# Shaping a minibinder against ribosome-binding factor A

Ribosome-binding factor A is a bacterial protein that helps the small ribosomal subunit mature. The version used here, possibly a single domain, came from the Terrabacteria group. The site was a stretch of beta sheet and its flanking helices and loops, mixing polar groups with exposed hydrophobic side chains.

Target sequence: MSIKTKRIASLLMEEISDILQNEVNDSDIRFVTITDCKVDADLTLAQVYCTVLDESKKDKCLHDLNEAKGFIKTELAKRKLEIRRIPDLRFIYDESIEYASRIEKIISEINE

Starting minibinder, 78 residues: ESPALRVIRRARRLVEEMEREPGISERHRRFLRVLKLQLDQMERLELTREEIISILSSKAERMKSPDLARFVEEAKRQ

Structure prediction before any mutation:
């Protein structure tokens, strides 16, 4: 990603996190943690990586998050961010965060 | 300072100590960075001490983290 695109991705992470915490009425969506964002140069799609505070709520949180895409996009538009358009959102569960050290430890122990 | 904030502050200190350990992998560093975000999130959500410990216990168990597991056990006794 370019410097401009990285800046936009960081802005989107910050604003989406705030929306999930403060503007959504769903009690489970507040437990979603945004971990990364990748946006294309033409701002058509934002890949928003996320995890959850409580893994027991993962499926419920992801379901509710996907149901709320339209609402989240509308809330982003209300914030009048200085970007030429609000991209479509794709929420992706960040598997690398929750299990990265486990896999790396197993490989390391084998190669000792 | 509330009991909840005390647990969060102590957990944040542990994470910062773990970040300074020599030889920390990039994946461990990313995990710790996300955990710091989640500690901040739990503080903003104003979770109770018990809710915070329950979440941290679940993470320690699922991720097989000895340091986090020890922290949770100590926090339960306080």
């Amino acid at each position: 990603m370019s410097i401009k695109t990285k800046r936009i991705a960081s802005l989107l992470m910050e604003e989406i996190s705030d929306i999930l915490q403060n503007e959504v009425n769903d009690s489970d969506i507040r437990f979603v943690t945004i971990t990364d964002c990748k946006v294309d140069a033409d701002l058509t799609l934002a890949q928003v990586y996320c995890t959850v505070l409580d893994e027991s709520k993962k499926d419920k949180c992801l379901h509710d998050l996907n149901e709320a895409k339209g609402f989240i996009k509308t809330e982003l538009a209300k914030r009048k961010l200085e970007i030429r358009r609000i991209p479509d959102l794709r929420f992706i569960y960040d598997e690398s965060i929750e299990y990265a050290s486990r896999i790396e430890k197993i490989i390391s122990e084998i190669n000792e | 300072e509330s009991p909840a904030l005390r647990v969060i502050r102590r957990a944040r200190r542990l994470v910062e100590e773990m970040e300074r350990e020599p030889g920390i992998s990039e994946r461990h560093r990313r995990f710790l960075r996300v955990l710091k975000l989640q500690l901040d999130q739990m503080e903003r959500l104003e979770l109770t001490r018990e809710e915070i410990i329950s979440i941290l216990s679940s993470k320690a168990e699922r991720m097989k983290s000895p340091d986090l597991a020890r922290f949770v056990e100590e926090a339960k006794r306080q």

A script made each variant from the working design, meaning the best one so far. All structures and outcomes here were predicted by computer, and none was measured.

## The middle of helix 2

The first change, V34I in the binder's second helix, was expected to enhance affinity. Valine had rested against the target's Thr35 and Ile97, and isoleucine kept both partners. Its extra carbon probably filled the space between them more snugly. Ile34 entered the working design.

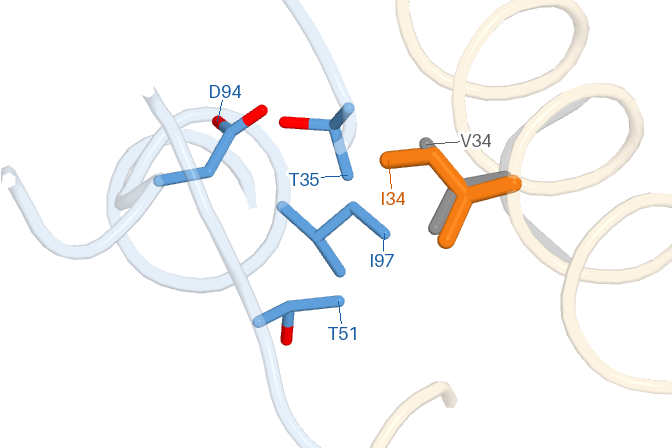
V34I beside target Thr35 and Ile97, with the old side chain gray, the new one orange and target residues blue. The close-ups each come from a single predicted structure, whose polar contacts are dashed; the description keeps to bonds found in a majority of the models.

Next door, R33K was also predicted to enhance affinity. Arginine had only grazed target Thr35, and lysine found no lasting partner. Binder Glu26 gained a contact with target Ala100, but nothing local explained the improvement. Lys33 was carried forward.

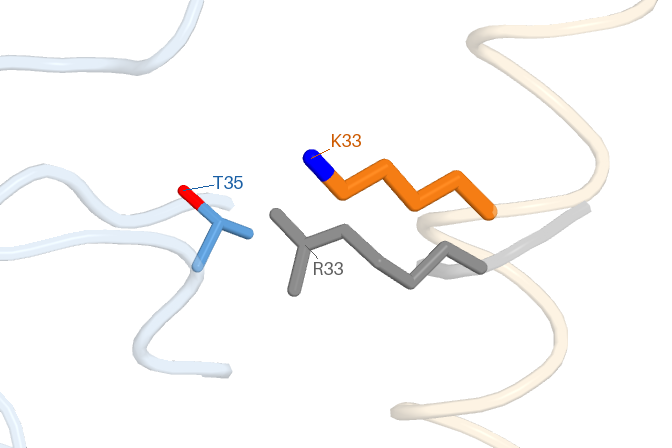
R33K near target Thr35.

## The end of helix 2 and its loop

L45Y, at the end of helix 2, was expected to reduce affinity sharply. Leucine had lain against target Arg30 and Phe31. Tyrosine kept both, reached Gln21 and hydrogen-bonded to the Arg30 backbone. Farther away, however, binder Glu26 and Arg27 lost target Ala100 and Ser101, suggesting that fitting the ring shifted the helix. Leu45 stayed.

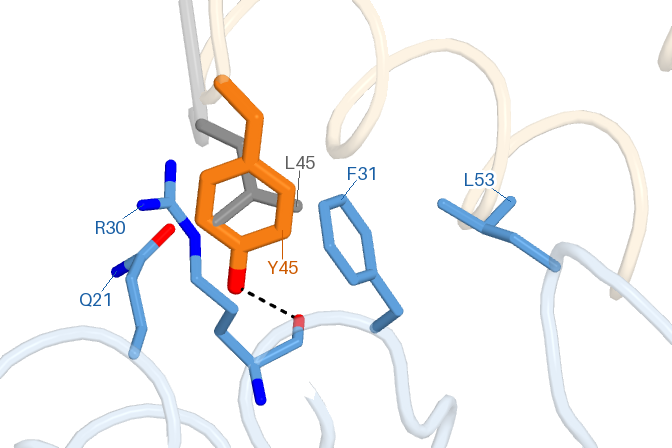
L45Y with target Gln21, Arg30, Phe31 and Leu53.

In the following loop, L47W reduced predicted affinity. Leucine had touched only target Phe31, whereas tryptophan also covered Arg30 and Leu53, and binder Glu51 gained a salt bridge to that arginine. These added contacts did not explain the decline, and the variant was set aside.

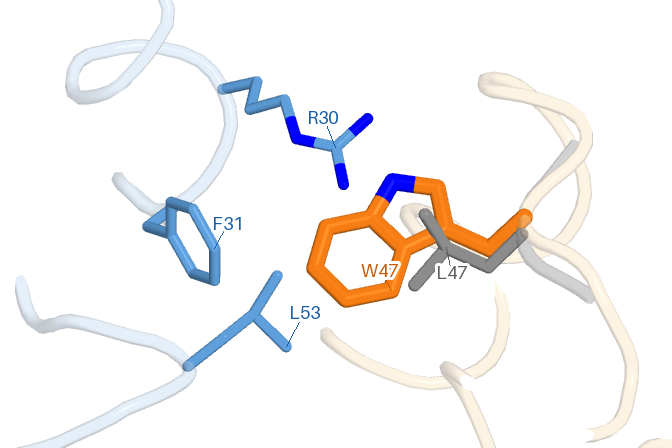
L47W with target Arg30, Phe31 and Leu53.

## Facing the target's strands

With Q41V in helix 2, affinity was expected to fall steeply. Glutamine had hydrogen-bonded to target Thr33 and to the backbone of Arg30 and Val32. Valine, short and nonpolar, merely leaned on Thr33. Binder Gln38 also lost its bond to Thr33, and binder Ile55 and Lys59 let go of target Leu53, so Gln41 seemed to steady a wider network. It was retained.

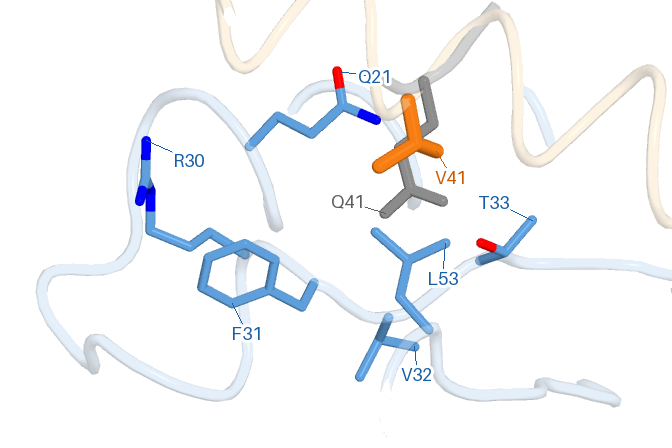
Q41V facing target Arg30, Val32, Thr33 and Leu53.

One turn earlier, Q38N was predicted to reduce affinity greatly. Asparagine preserved the hydrogen bond to target Thr33 and the contact with Leu53, but lost glutamine's bond to the Val52 backbone and its packing against Thr33. The same amide on a shorter stalk probably could not reach far enough. Gln38 remained.

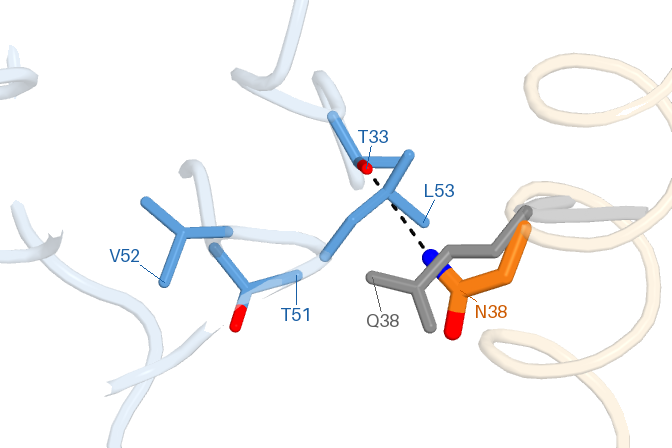
Q38N among target Thr33, Thr51, Val52 and Leu53.

## Along the target's last helix

I34V, which restored the original valine while keeping Lys33, was expected to reduce affinity substantially. Both side chains touched target Thr35 and Ile97, but with valine, binder Glu26 left target Ala100 and binder Arg27 lost hydrogen bonds to target Ser101 and Glu104. Isoleucine may have helped seat the start of helix 2, and it stayed.

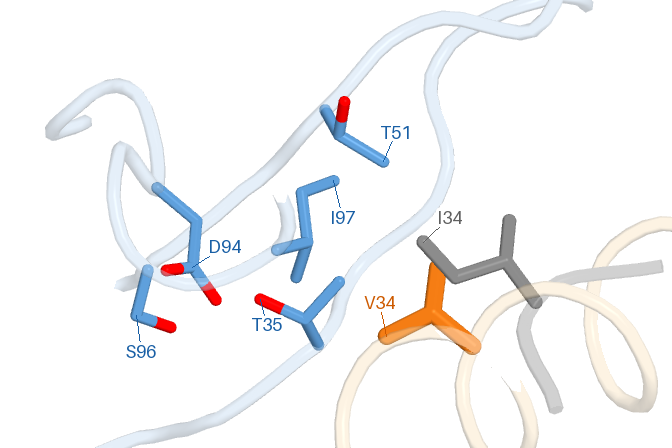
I34V with target Thr35, Thr51 and Ile97.

Three helix 2 changes, R27K, F31N and R44Q, together reduced expected affinity. Lys27 traded arginine's bonds with target Ser101 and Glu104 for one to the Ser96 backbone. Asn31 hardly reached target Ile97, where phenylalanine had packed, and Gln44 gave up arginine's hydrogen bonds to target Gln21. Both ends of the helix appeared to loosen, though no single change could be blamed. None was kept.

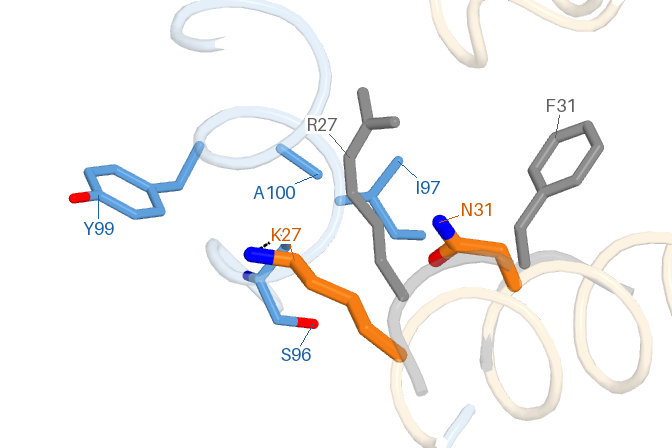
R27K and F31N near target Ser96, Ile97 and Ala100, with the old binder laid onto the new pose.

## Around target Gln21 and Phe31

A large reduction in affinity was predicted for Q41R. Arginine still bonded to the backbone of target Arg30 and Val32, and it added a bond to Gln21. Yet neither it nor binder Gln38 hydrogen-bonded to target Thr33 any longer, which suggested that the backbone bonds alone were insufficient. The working design kept glutamine.

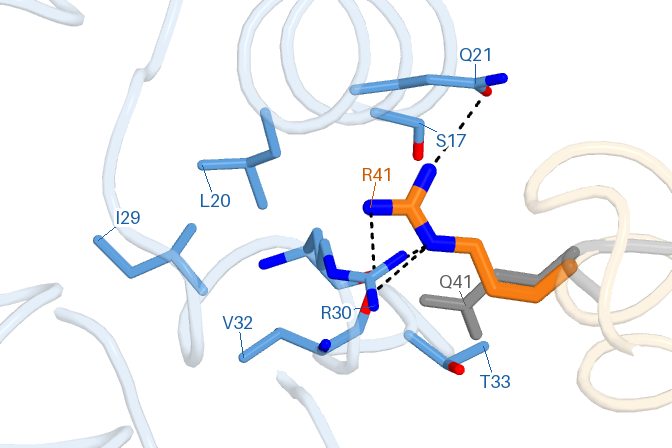
Q41R with target Gln21, Arg30, Val32 and Thr33.

Combining R44Y in helix 2 with I55N and M63L in helix 3 was expected to reduce affinity. Tyr44 still lay against target Gln21 but hydrogen-bonded to Asn22 instead. Asn55 replaced hydrophobic contact with target Leu53 by a bond to its backbone, and Leu63 lost methionine's faint touch on target Ile97. Poorer cover for Leu53 was one possible cause, but the effects could not be separated. The variant was dropped.

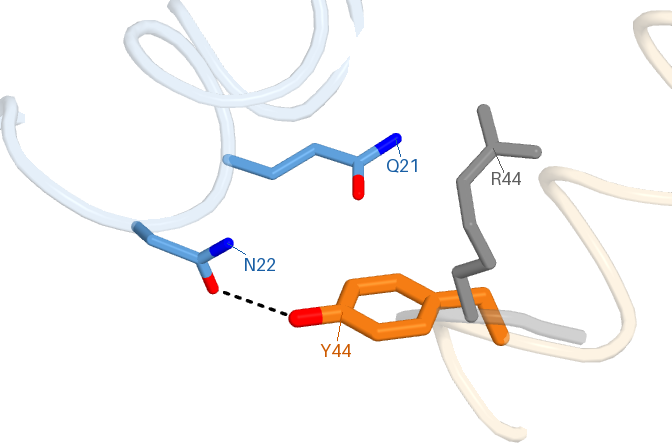
R44Y beside target Gln21 and Asn22.

The helix 2 trio I34A, Q41N and L45F was predicted to reduce affinity severely. The binder could not be placed reliably on the target, so there were no new contacts to interpret. Shortening Ile34 and Gln41 plausibly weakened packing and hydrogen bonding at once, though the new ring could also have contributed. All three were discarded.

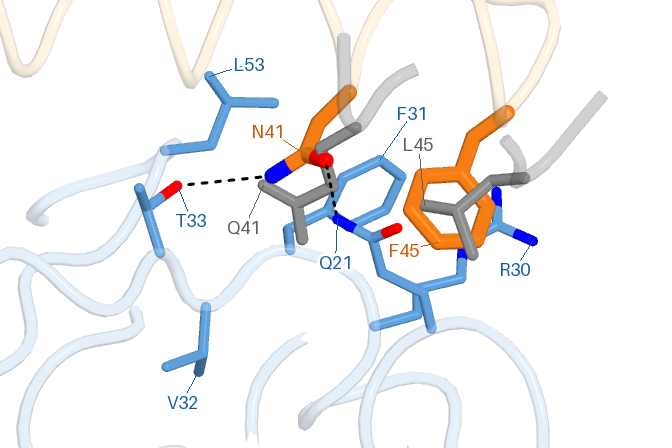
Q41N and L45F with target Gln21, Arg30, Phe31 and Thr33.

L45Y and L47W, joined by S57A in helix 3, were expected to enhance affinity. Trp47 again spread over target Arg30, Phe31 and Leu53, with binder Glu51 forming a salt bridge to the arginine. This time Tyr45 left the patch that leucine had occupied, settling against target Asp18 and Gln21 and bonding to the Asp18 backbone. Binder Ile55 gained target Phe31, while binder Arg44 lost a hydrogen bond to Gln21.

Each aromatic change had reduced predicted affinity alone. Together, tryptophan may have claimed the Phe31 patch and steered tyrosine to a more suitable spot. Position 57 had no stable target contact before or after, but an indirect contribution from helix-favoring alanine could not be excluded. All three changes entered the working design.

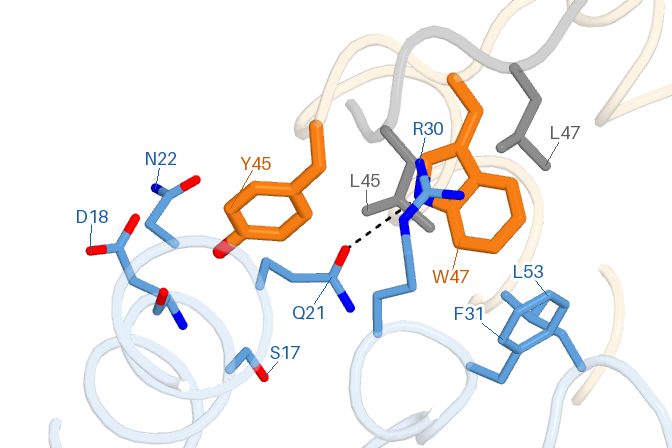
L45Y and L47W with target Asp18, Gln21, Arg30, Phe31 and Leu53.

## Across the site, from target Phe31 to Ile97

For I34K with the loop changes S25H and W47E, expected affinity was much reduced. No dependable bound arrangement emerged. Ser25 had only brushed target Glu104, but Ile34 had packed against target Ile97, and Trp47 against target Arg30, Phe31 and Leu53. Putting charges at two hydrophobic contacts was a likely, though unisolated, cause. The working design stood.

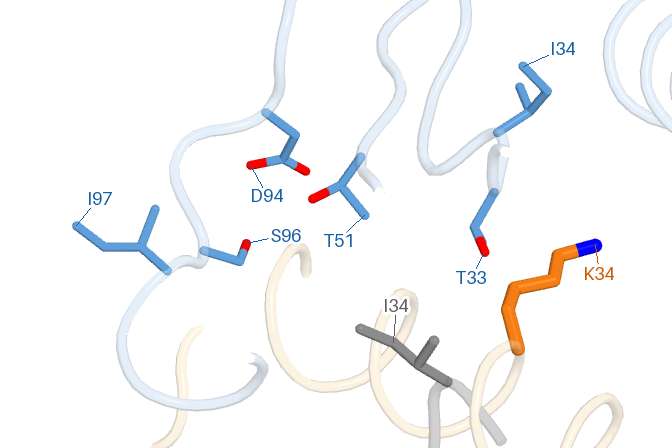
I34K near target Thr33, Thr51, Asp94 and Ile97.

Q41M was expected to reduce affinity markedly. Methionine touched target Gln21 and Leu53 but made none of glutamine's hydrogen bonds, and binder Gln38 lost its bond to target Thr33. Since methionine resembles glutamine in size, the missing amide was the probable problem. The change was not adopted.

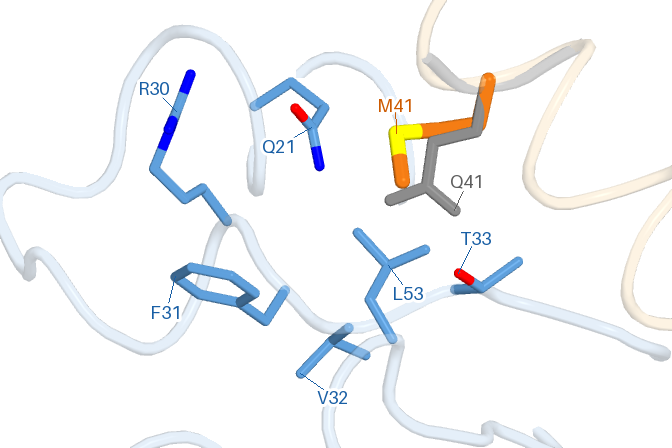
Q41M with target Gln21, Val32, Thr33 and Leu53.

At the same position, Q41Y also greatly reduced predicted affinity. Tyrosine hydrogen-bonded to target Gln21 and the Val32 backbone, but not to Thr33 or the Arg30 backbone, and binder Arg27 lost target Ser101 and Glu104. Every single replacement of Gln41 had forfeited its Thr33 bond, suggesting that glutamine's length and amide were both needed to bridge these partners. Gln41 stayed.

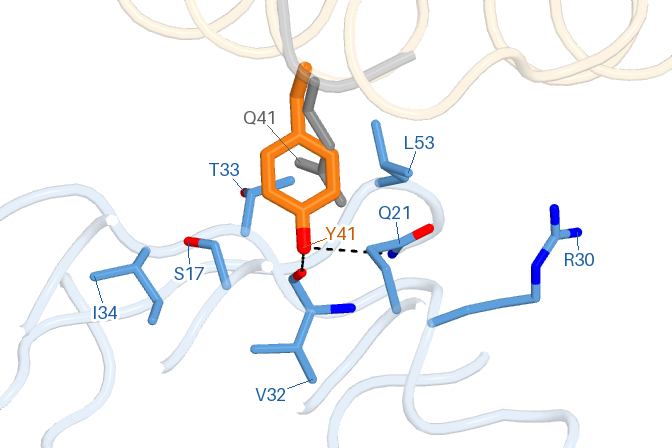
Q41Y among target Ser17, Gln21, Val32 and Thr33.

Back in the middle of helix 2, I34M was expected to reduce affinity. In this working design isoleucine touched only target Ile97, while methionine reached Thr35 and Thr51 as well. A flexible chain may have paid more to settle there than a branched one, despite its wider reach. Ile34 was kept.

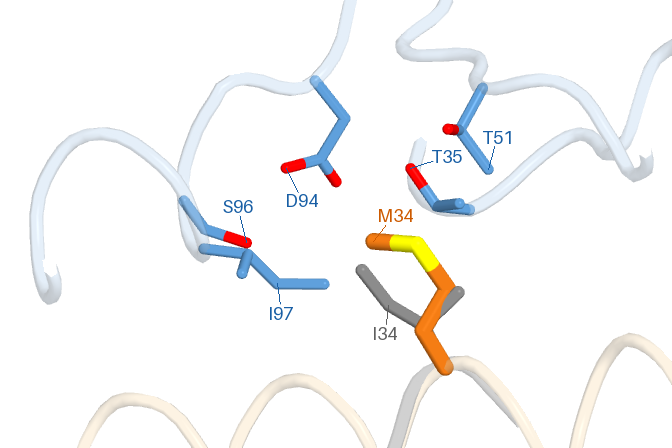
I34M with target Thr35, Thr51 and Ile97.

A turn earlier on the binder, F31V reduced modelled affinity. Valine still met target Ile97, and binder Arg30 gained a salt bridge to target Asp94 and a hydrogen bond to Ser96. However, binder Arg27 lost target Ser101 and Glu104. The larger ring may have held this end of the helix in a better position, and it remained.

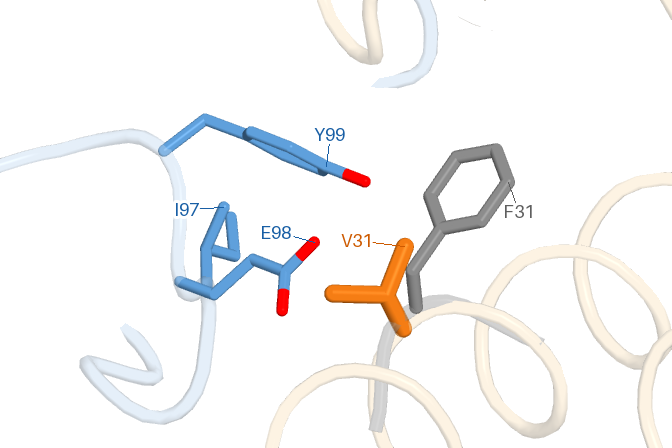
F31V beside target Ile97, Glu98 and Tyr99.

## The whole interface

The best design overall carried R33K, V34I, L45Y, L47W and S57A. Together they were expected to enhance affinity greatly over the start, and the interface was modelled with confidence.

Final sequence: ESPALRVIRRARRLVEEMEREPGISERHRRFLKILKLQLDQMERYEWTREEIISILASKAERMKSPDLARFVEEAKRQ

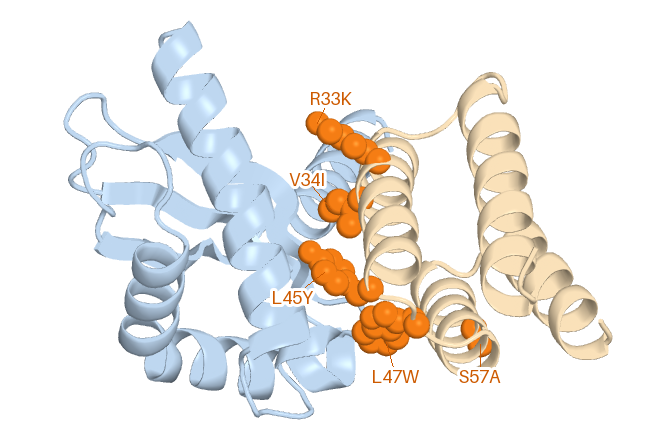
The final complex, with the target pale blue, the binder pale orange and side chains that differ from the start as orange spheres.

The predictions favored a helix with a polar center and hydrophobic flanks. At the center, binder Gln38 and Gln41 supplied amides long enough to bond with both target Thr33 and the nearby backbone. On one side, target Ile97 was best served by the binder's branched Ile34 and aromatic Phe31, with binder Arg27 bonding to target Ser101 and Glu104 beyond them.

On the other side, binder Trp47 and Ile55 covered target Phe31 and Leu53, while binder Tyr45 reached target Asp18 and Gln21. Those two rings were favored only as a pair, in a variant that also carried Ala57. Binder Glu51 and Arg62 added salt bridges to target Arg30 and Glu55, though neither was varied.

The predictions argued against shortening Gln38, replacing Gln41, shrinking the binder's Phe31, or making position 34 smaller or more flexible. Charges at positions 34 and 47 also looked risky, on the evidence of a combined variant. Extra contacts alone were a poor guide, and the favored designs improved the flanks while leaving the central hydrogen bonds intact.